User: The target is a SnoaL-like domain protein from Marinomonas.

Target sequence: MNILALSDDEIRDLAEQIWGDMVKGANSKDWALYSKYMLPESADEQARAAVEHQWQYSKMFTSLTEEREFLSVLRQGDHVVVLWKQWSSKVEGDFLVMLYLKSIADEVKVIGSWIR

Starting nanobody, numbered sequentially along the chain: EVQLVESGGGLVQAGGSLRLFCAASGFTLSDDTMAWLRQAPGKRREWVALIDSDGYSSYADSVKDRFTISRDNAKNTVSLQMNSLKPEDTAIYFCARADGFKFELWGQGTQVTVSS

A model of the two together, with the target as the first chain:
């Protein structure tokens, strides 16, 4: 499967599943669930340390709502970036999610994520 | 040119102390999560410590309570105070900047050798 060849709706459907599991992982501080779709090289000890640091110090990152608003798909070279407006149950405000997805050996993998 | 330059390594007896420094040039590190990683001969690179832009820090279990990471945004530096050093702390120590859950290594590292 080449994610760059999919429609925006098809990309959104994949990304909603992936980000949904990542939200559940973050809210339960479950590294295995959060990293389920990560490229193995990206899910190393250093990445885990950075994520677990955020889980310790960020109320927002560990209290993400199931509700979110899809914004867009951006195609950037060999990957796509999926954007949402995300909310937290403990922190007021709108948060931007950027989820970076790439096809590796016909599988869609997370190669980055960011929320601010 | 963007650079991170590590310094302060050397030879020290077990139980001793060293302070490592990481100087950034070509960019300002005030908004970044910064980290120290290390690699011993024949071993995989491992994460040691990180410090976020708000000054919160996290440590690998193997160095917790012995090492202290700190940042000086005015001098554009990060440091690692290493106390109660053990032979197993012998490694090349690298400074890195986080980009999401990835760390980039930009310098040659600094050698720390702890003799028994």
């Amino acid at each position: 499967m080449n994610i760059l060849a999919l429609s925006d709706d098809e990309i959104r459907d994949l990304a909603e599943q992936i980000w949904g599991d990542m939200v559940k992982g973050a809210n339960s501080k479950d590294w295995a669930l959060y990293s389920k779709y990560m490229l193995p090289e990206s899910a190393d000890e250093q990445a885990r340390a950075a994520v677990e640091h955020q889980w310790q110090y960020s109320k927002m990152f560990t209290s993400l709502t199931e509700e979110r608003e899809f914004l867009s798909v951006l195609r950037q070279g060999d990957h796509v970036v999926v954007l949402w407006k995300q909310w937290s149950s403990k922190v007021e405000g709108d948060f931007l999610v950027m989820l970076y997805l790439k096809s590796i050996a016909d599988e869609v993998k997370v190669i980055g994520s960011w929320i601010r | 040119e963007v650079q991170l330059v590590e310094s302060g390594g050397g030879l020290v007896q077990a139980g001793g102390s060293l302070r490592l420094f990481c100087a950034a040039s070509g960019f300002t590190l005030s908004d970044d999560t910064m980290a120290w990683l290390r690699q011993a001969p024949g071993k995989r690179r491992e994460w040691v410590a990180l410090i976020d832009s708000d000054g919160y820090s996290s440590y690998a279990d193997s160095v917790k309570d012995r090492f202290t990471i700190s940042r000086d945004n005015a001098k554009n530096t990060v440091s690692l105070q290493m106390n109660s050093l053990k032979p197993e702390d012998t490694a090349i120590y690298f400074c890195a900047r986080a980009d999401g859950f990835k760390f980039e290594l930009w310098g040659q590292g600094t050698q720390v050798t702890v003799s028994s």

Expert: All structures and binding effects here are computed estimates that only experiments could confirm.

User: The first trial is Ser57His + Phe101His. Binder Ser57, in CDR2, grazes target His53 and Tyr57; Phe101, in CDR3, rests against target Met38, Ala47, Ile111, Gly112 and Ser113. Is this version predicted to bind better than the start?

Expert: No, worse, so the start remains the incumbent. No reliable pose emerges, though histidine may be too polar for the largely hydrophobic patch around binder position 101.

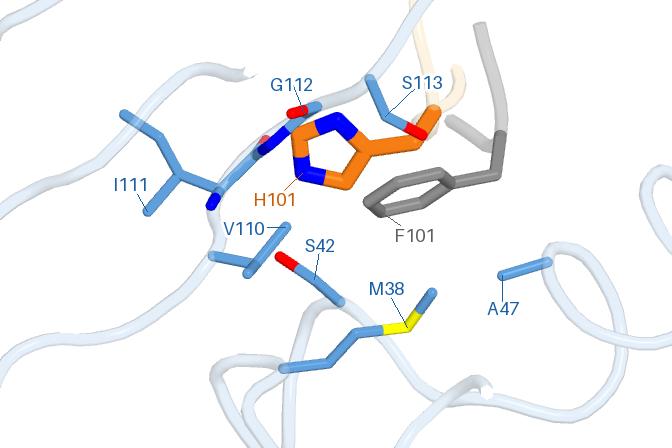
Phe101His overlaid on the earlier pose near target Met38 and Ala47, with the old side chain gray, the new orange and target residues blue. Only one of the repeated predictions is pictured each time, with dashes for its possible hydrogen bonds; only those that persist from model to model count as bonds in the text.

User: Suppose Phe101Trp were present, at that same patch. Would predicted binding become poorer?

Expert: No, better, and the edit is kept. Tryptophan adds target Met22, Val51 and Val110 while losing Ile111, and binder Leu50 gains target Ala50. The larger ring probably fills the patch more completely.

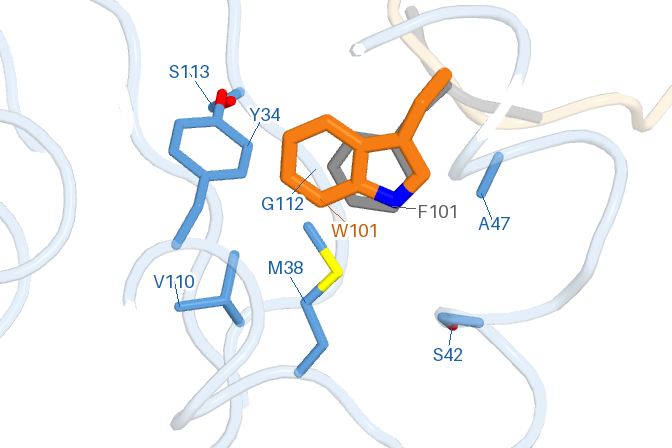
Phe101Trp near target Met38, Ala47 and Val110.

User: Next is Ser57Ala + Asp99Leu. Ser57 grazes target His53 and Tyr57, while Asp99 packs against and hydrogen-bonds to target Trp114. Is the target predicted to be held more firmly?

Expert: Yes, more firmly, and both edits carry forward. Ala57 keeps the light contacts, and Leu99 keeps only the packing. Binder Arg45 gains a backbone hydrogen bond to target Gln46, while binder Lys102 loses its bond to target Ile111. This trade does not clearly explain the gain.

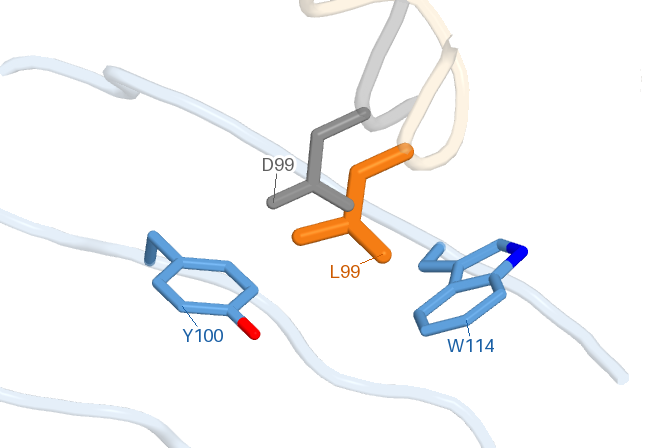
Asp99Leu near target Tyr100 and Trp114.

User: In Ala57Leu + Gly100Ile, the old alanine brushes target His53 and Tyr57, and the glycine brushes target Ala50, Gln54, Ser113 and Trp114. Is this a better predicted binder than the incumbent?

Expert: No, a far poorer one, with no dependable pose. Branched isoleucine may not fit where glycine sits, but either edit could be responsible.

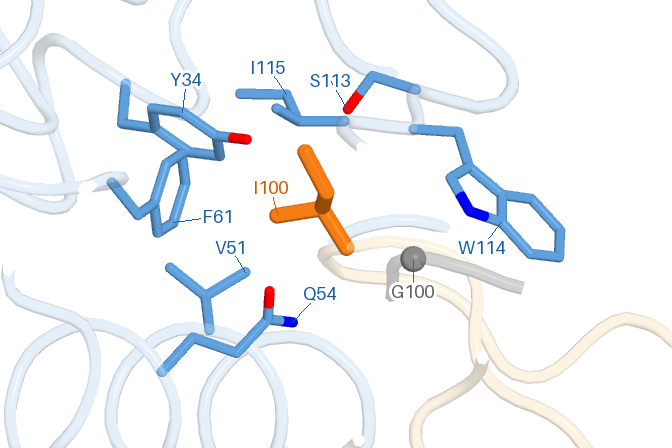
Gly100Ile near target Gln54, Ser113 and Trp114.

User: Consider Ala98Val + Leu99Asp. Ala98 has no steady target contact, and Leu99 leans on target Trp114. Would modelled binding suffer?

Expert: No, it improves, giving a new incumbent. Val98 just reaches target Ala50, and Asp99 only skims Trp114. The recently gained contacts of binder Arg45 and Leu50 disappear, so the contacts leave this improvement unexplained.

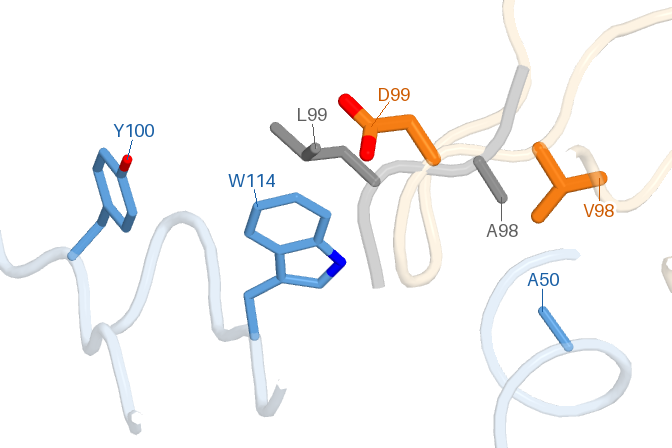
Ala98Val + Leu99Asp near target Ala50 and Trp114.

User: Phe103His changes a CDR3 ring lying against target Gln46 and Ala50. Does it tighten predicted binding?

Expert: No, it loosens it greatly. His103 keeps Gln46 but loses Ala50, whose methyl group probably prefers a larger, less polar ring.

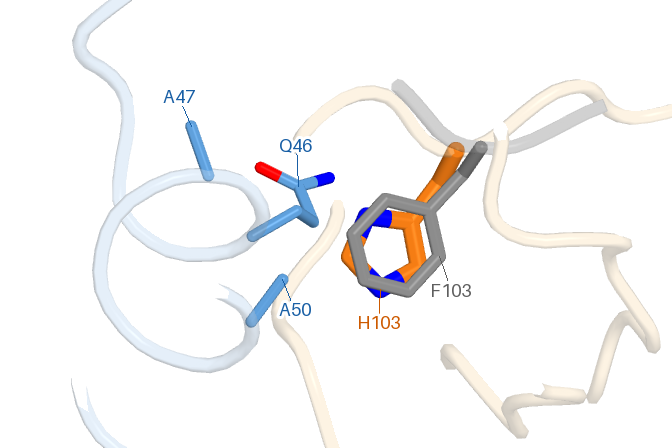
Phe103His near target Gln46, Ala47 and Ala50.

User: Tyr56Phe + Ser58Asn alters CDR2, where Tyr56 packs against target Tyr57, and Ser58 touches and hydrogen-bonds to target His53. Is this version expected to beat the incumbent?

Expert: No, it is predicted to bind far worse. Yet the old contacts survive, Phe56 adds a backbone hydrogen bond to His53, and Asn58 adds a bond to target Gln56. The contacts do not explain the loss, a warning against judging by hydrogen bonds alone.

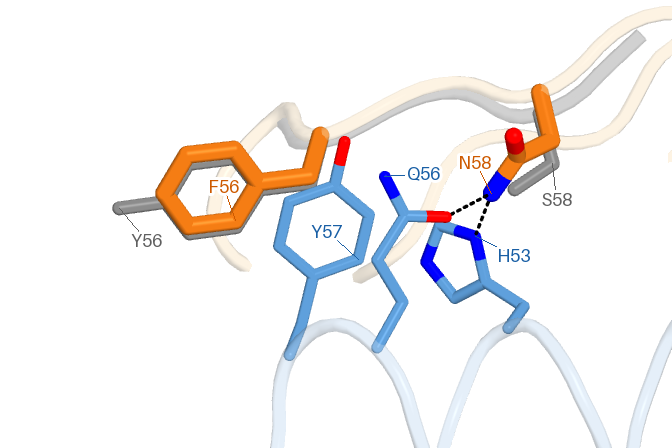
Tyr56Phe + Ser58Asn near target His53, Gln56 and Tyr57.

User: Suppose Leu50Asn + Tyr56Arg were present. Leu50, in CDR2, sits against target Ala49 and His53, and Tyr56 against target Tyr57. Would the binder be predicted to weaken?

Expert: Yes, severely, and its placement is uncertain. Exchanging two packing side chains for polar or charged ones plausibly removes hydrophobic cover from this target helix.

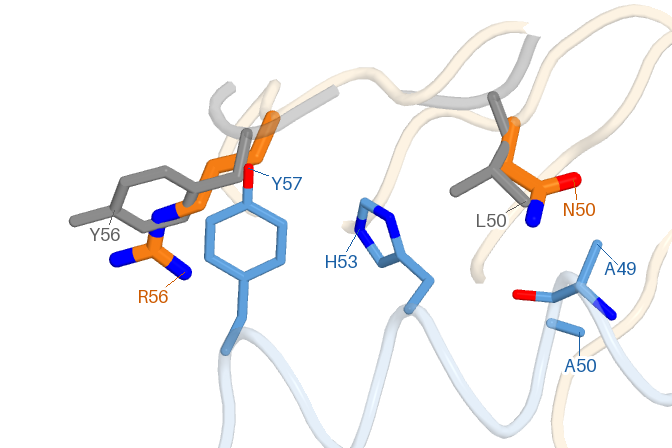
Leu50Asn + Tyr56Arg near target Ala49, His53 and Tyr57.

User: Leu50Tyr + Lys102Phe replaces that same leucine and a CDR3 lysine that, in the incumbent, hydrogen-bonds to the backbone of target Ile111. Is the modelled grip firmer?

Expert: No, much less firm, with no trustworthy pose. Tyrosine may crowd the helix, although its effect cannot be separated from the lysine's replacement.

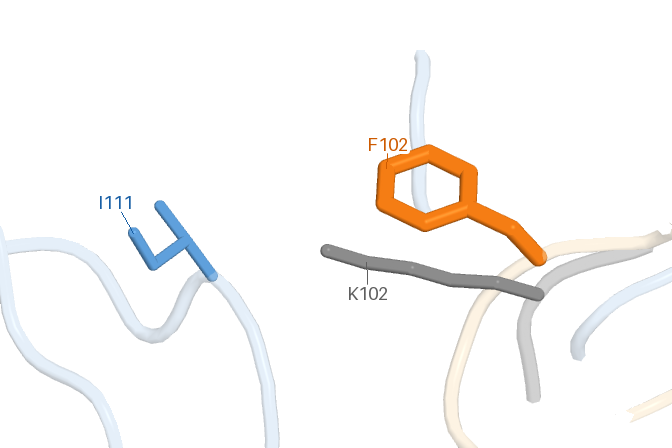
Lys102Phe overlaid on the earlier pose near target Ile111.

User: In Asp52Glu + Tyr56Gly, the CDR2 aspartate touches and hydrogen-bonds to target His53, and the tyrosine meets target Tyr57. Is this a better binder in the predictions?

Expert: No, a far poorer one, lacking a clear pose. Glutamate's extra length could misplace the hydrogen bond, and glycine leaves no ring to pack.

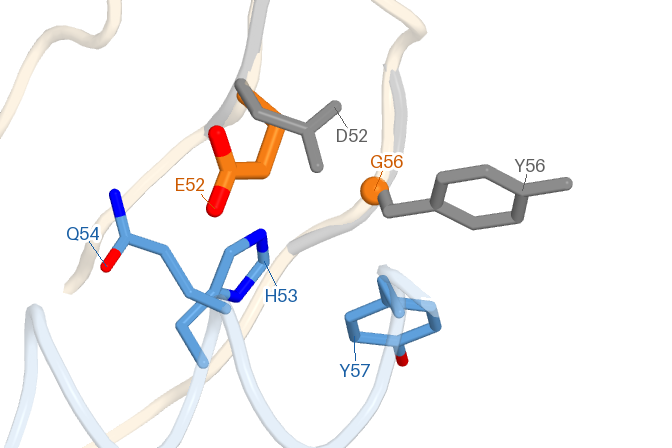
Asp52Glu + Tyr56Gly overlaid on the earlier pose near target His53 and Tyr57.

User: Take Ser58Gly + Gly100Ala. Ser58 bonds to target His53, and Gly100 now only grazes target Ala50. Would computed binding become poorer?

Expert: Yes, much poorer, and the new contacts are uncertain. Losing the serine hydroxyl may matter, as may restricting the CDR3 backbone by replacing its glycine.

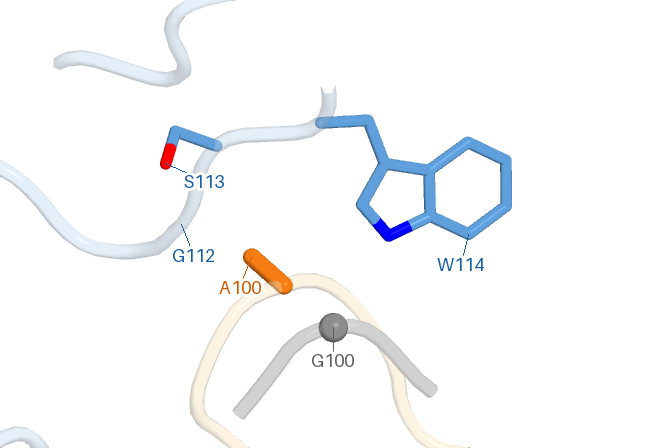
Gly100Ala near target Gly112, Ser113 and Trp114.

User: Phe103Met replaces the ring on target Gln46 and Ala50 with a flexible chain. Is the target expected to be bound more firmly?

Expert: No, less firmly in the prediction. Met103 retains only Gln46, and binder Trp101 loses target Val51, although binder Arg45 regains its backbone bond to Gln46. As with histidine, Ala50 contact is lost, suggesting that a broad ring is needed to span both residues.

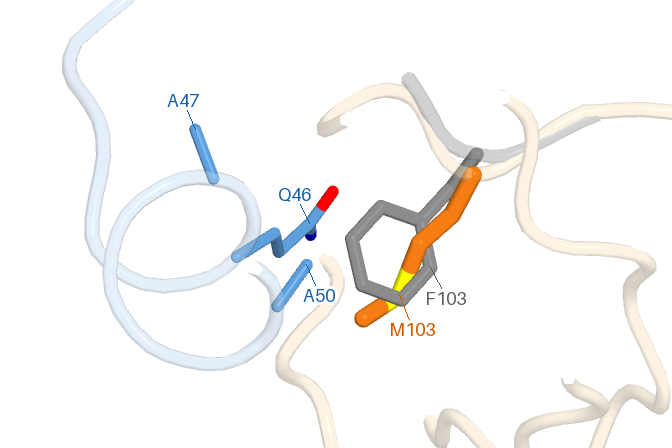
Phe103Met near target Gln46, Ala47 and Ala50.

User: Leu50Thr + Ser58Asn changes the leucine on target Ala49 and His53 and the serine bonded to His53. Does this version have better predicted binding?

Expert: No, far worse, and no pose is convincing. Threonine may be too short and polar to replace leucine, but Asn58 also appears in an earlier losing pair, so the cause stays open.

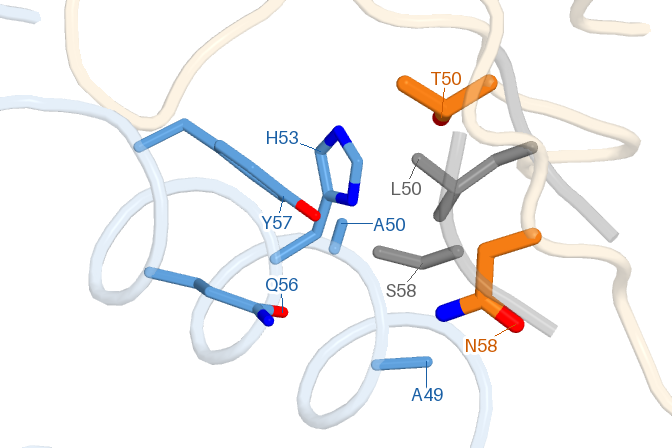
Leu50Thr + Ser58Asn near target Ala49, His53 and Gln56.

User: Suppose Gly55Ala + Phe103Tyr were present. Gly55, in CDR2, has no steady target contact, while Phe103 covers target Gln46 and Ala50. Would predicted affinity fall?

Expert: No, it rises, and this becomes the incumbent. Tyr103 keeps both contacts and hydrogen-bonds to the Gln46 backbone, while binder Leu50 regains target Ala50. Ala55 makes no steady contact. The added hydroxyl is a plausible reason, though neither edit is tested alone.

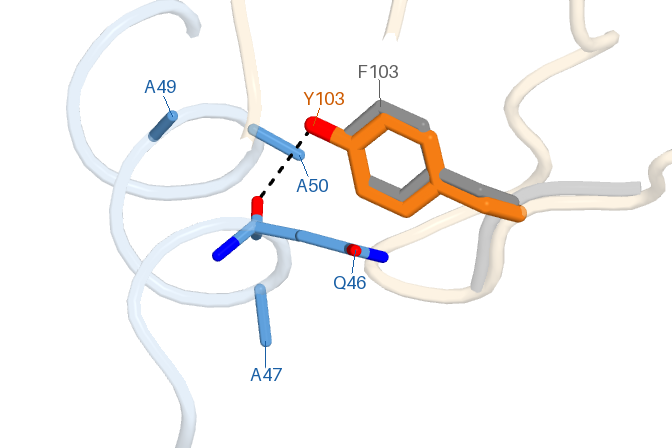
Phe103Tyr near target Gln46 and Ala50.

User: Val98Tyr + Lys102Met replaces a valine brushing target Ala50 and the lysine bonded to target Ile111's backbone. Does the modelled hold become firmer?

Expert: No, far weaker, without a reliable pose. Tyrosine may be too bulky where alanine and valine fit, though methionine could contribute.

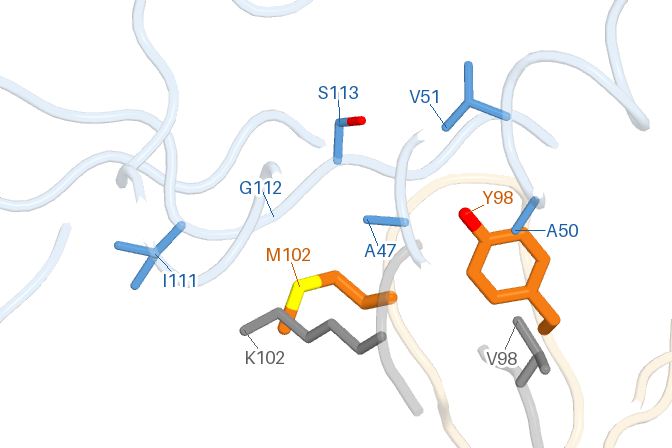
Val98Tyr + Lys102Met near target Ala50, Val51 and Ile111.

User: In Tyr56His + Lys102Leu, the old residues contact target Tyr57 and Ile111, respectively. Is this predicted to be a better binder than the incumbent?

Expert: Yes, and both edits are kept. His56 still packs against Tyr57, while Leu102 trades the Ile111 hydrogen bond for packing against target Trp114. Keeping a ring at one site while adding hydrophobic contact at the other may explain the gain.

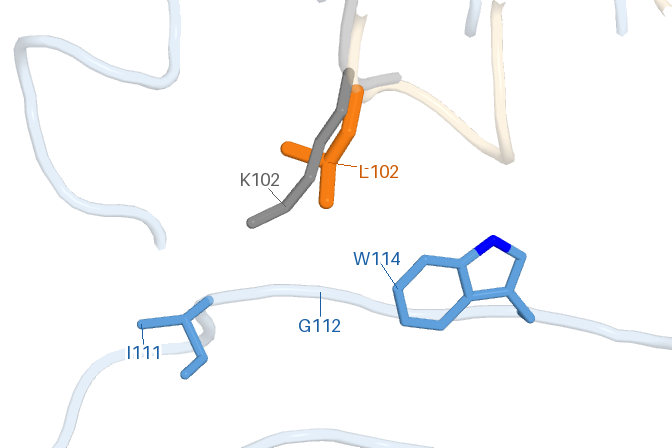
Lys102Leu near target Ile111, Gly112 and Trp114.

User: Consider Trp101Phe + Leu102Asp. Trp101 now contacts target Met38, Ala47, Val51, Val110, Ile111 and Gly112 and hydrogen-bonds to Ser113; Leu102 rests on target Trp114. Would predicted binding be poorer?

Expert: Yes, far poorer. Phe101 loses Val51 and the Ser113 bond, and Asp102 leaves Trp114, merely grazing Ile111. The smaller ring probably costs something, given the earlier Phe101Trp result, and aspartate cannot supply leucine's hydrophobic surface.

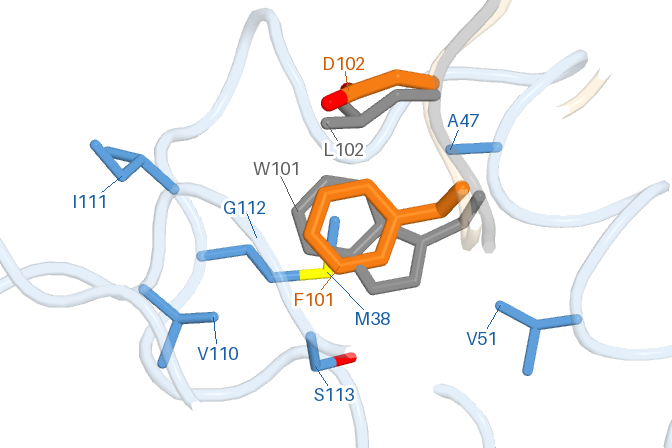
Trp101Phe + Leu102Asp near target Val51, Ile111 and Ser113.

User: Then comes Asp99Leu + Tyr103His. Asp99 now packs against target Trp114, with backbone and side-chain hydrogen bonds; Tyr103 covers target Gln46 and Ala50 and bonds to the Gln46 backbone. Is computed binding firmer?

Expert: No, much less firm, so the incumbent stands. Those hydrogen bonds vanish, leaving Leu99 against Trp114 and His103 against Gln46 alone, and binder Leu102 loses Trp114. Histidine is a likely contributor, since it also hurts on its own, whereas Leu99 appears in an earlier improvement.

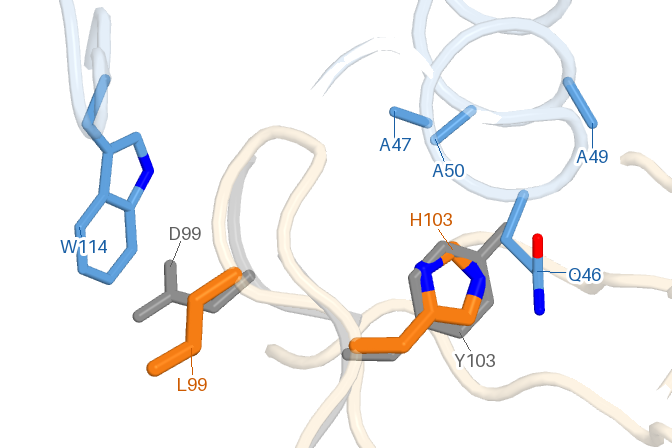
Asp99Leu + Tyr103His near target Gln46, Ala50 and Trp114.

User: Which design is best overall, and what does this target want?

Expert: The incumbent, carrying Gly55Ala + Tyr56His + Ser57Ala + Ala98Val + Phe101Trp + Lys102Leu + Phe103Tyr, is predicted to bind far better than the start, with a confidently modelled interface.

Its sequence: EVQLVESGGGLVQAGGSLRLFCAASGFTLSDDTMAWLRQAPGKRREWVALIDSDAHASYADSVKDRFTISRDNAKNTVSLQMNSLKPEDTAIYFCARVDGWLYELWGQGTQVTVSS

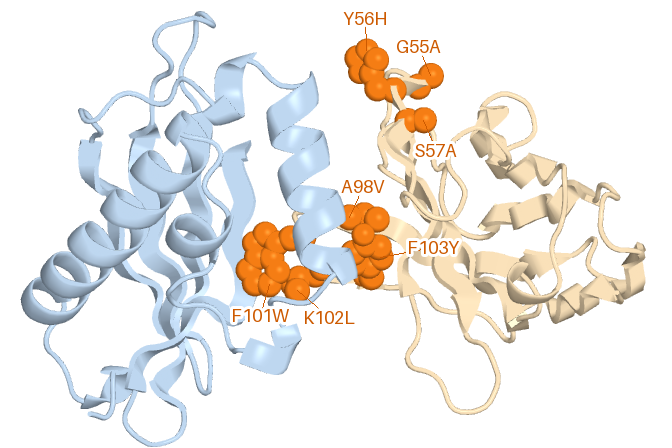
The whole final complex, with the target pale blue, the binder pale orange and side chains that differ from the start as orange spheres.

In the binder's CDR3, the predictions favor tryptophan at 101, filling the patch around target Met38, Val51 and Val110, and tyrosine or phenylalanine at 103, spanning target Gln46 and Ala50. Paired edits support, less directly, leucine at 102 against target Trp114, glycine at 100 and a compact residue at 98. Binder Asp99 hydrogen-bonds to Trp114, though its advantage over leucine is unresolved.

Along the target helix, they favor keeping binder Leu50 against target Ala49 and His53, the short hydrogen-bonding Asp52 and Ser58 at His53, and a ring at binder position 56 against target Tyr57. Framework Leu37 and Trp47 also touch target Gln46 but are untested.

They disfavor histidine or methionine at binder position 103 and smaller rings at 101. More tentatively, since the edits come in pairs, they also disfavor bulk at 98 or 100, aspartate at 102, and replacing Leu50, Asp52 or Ser58.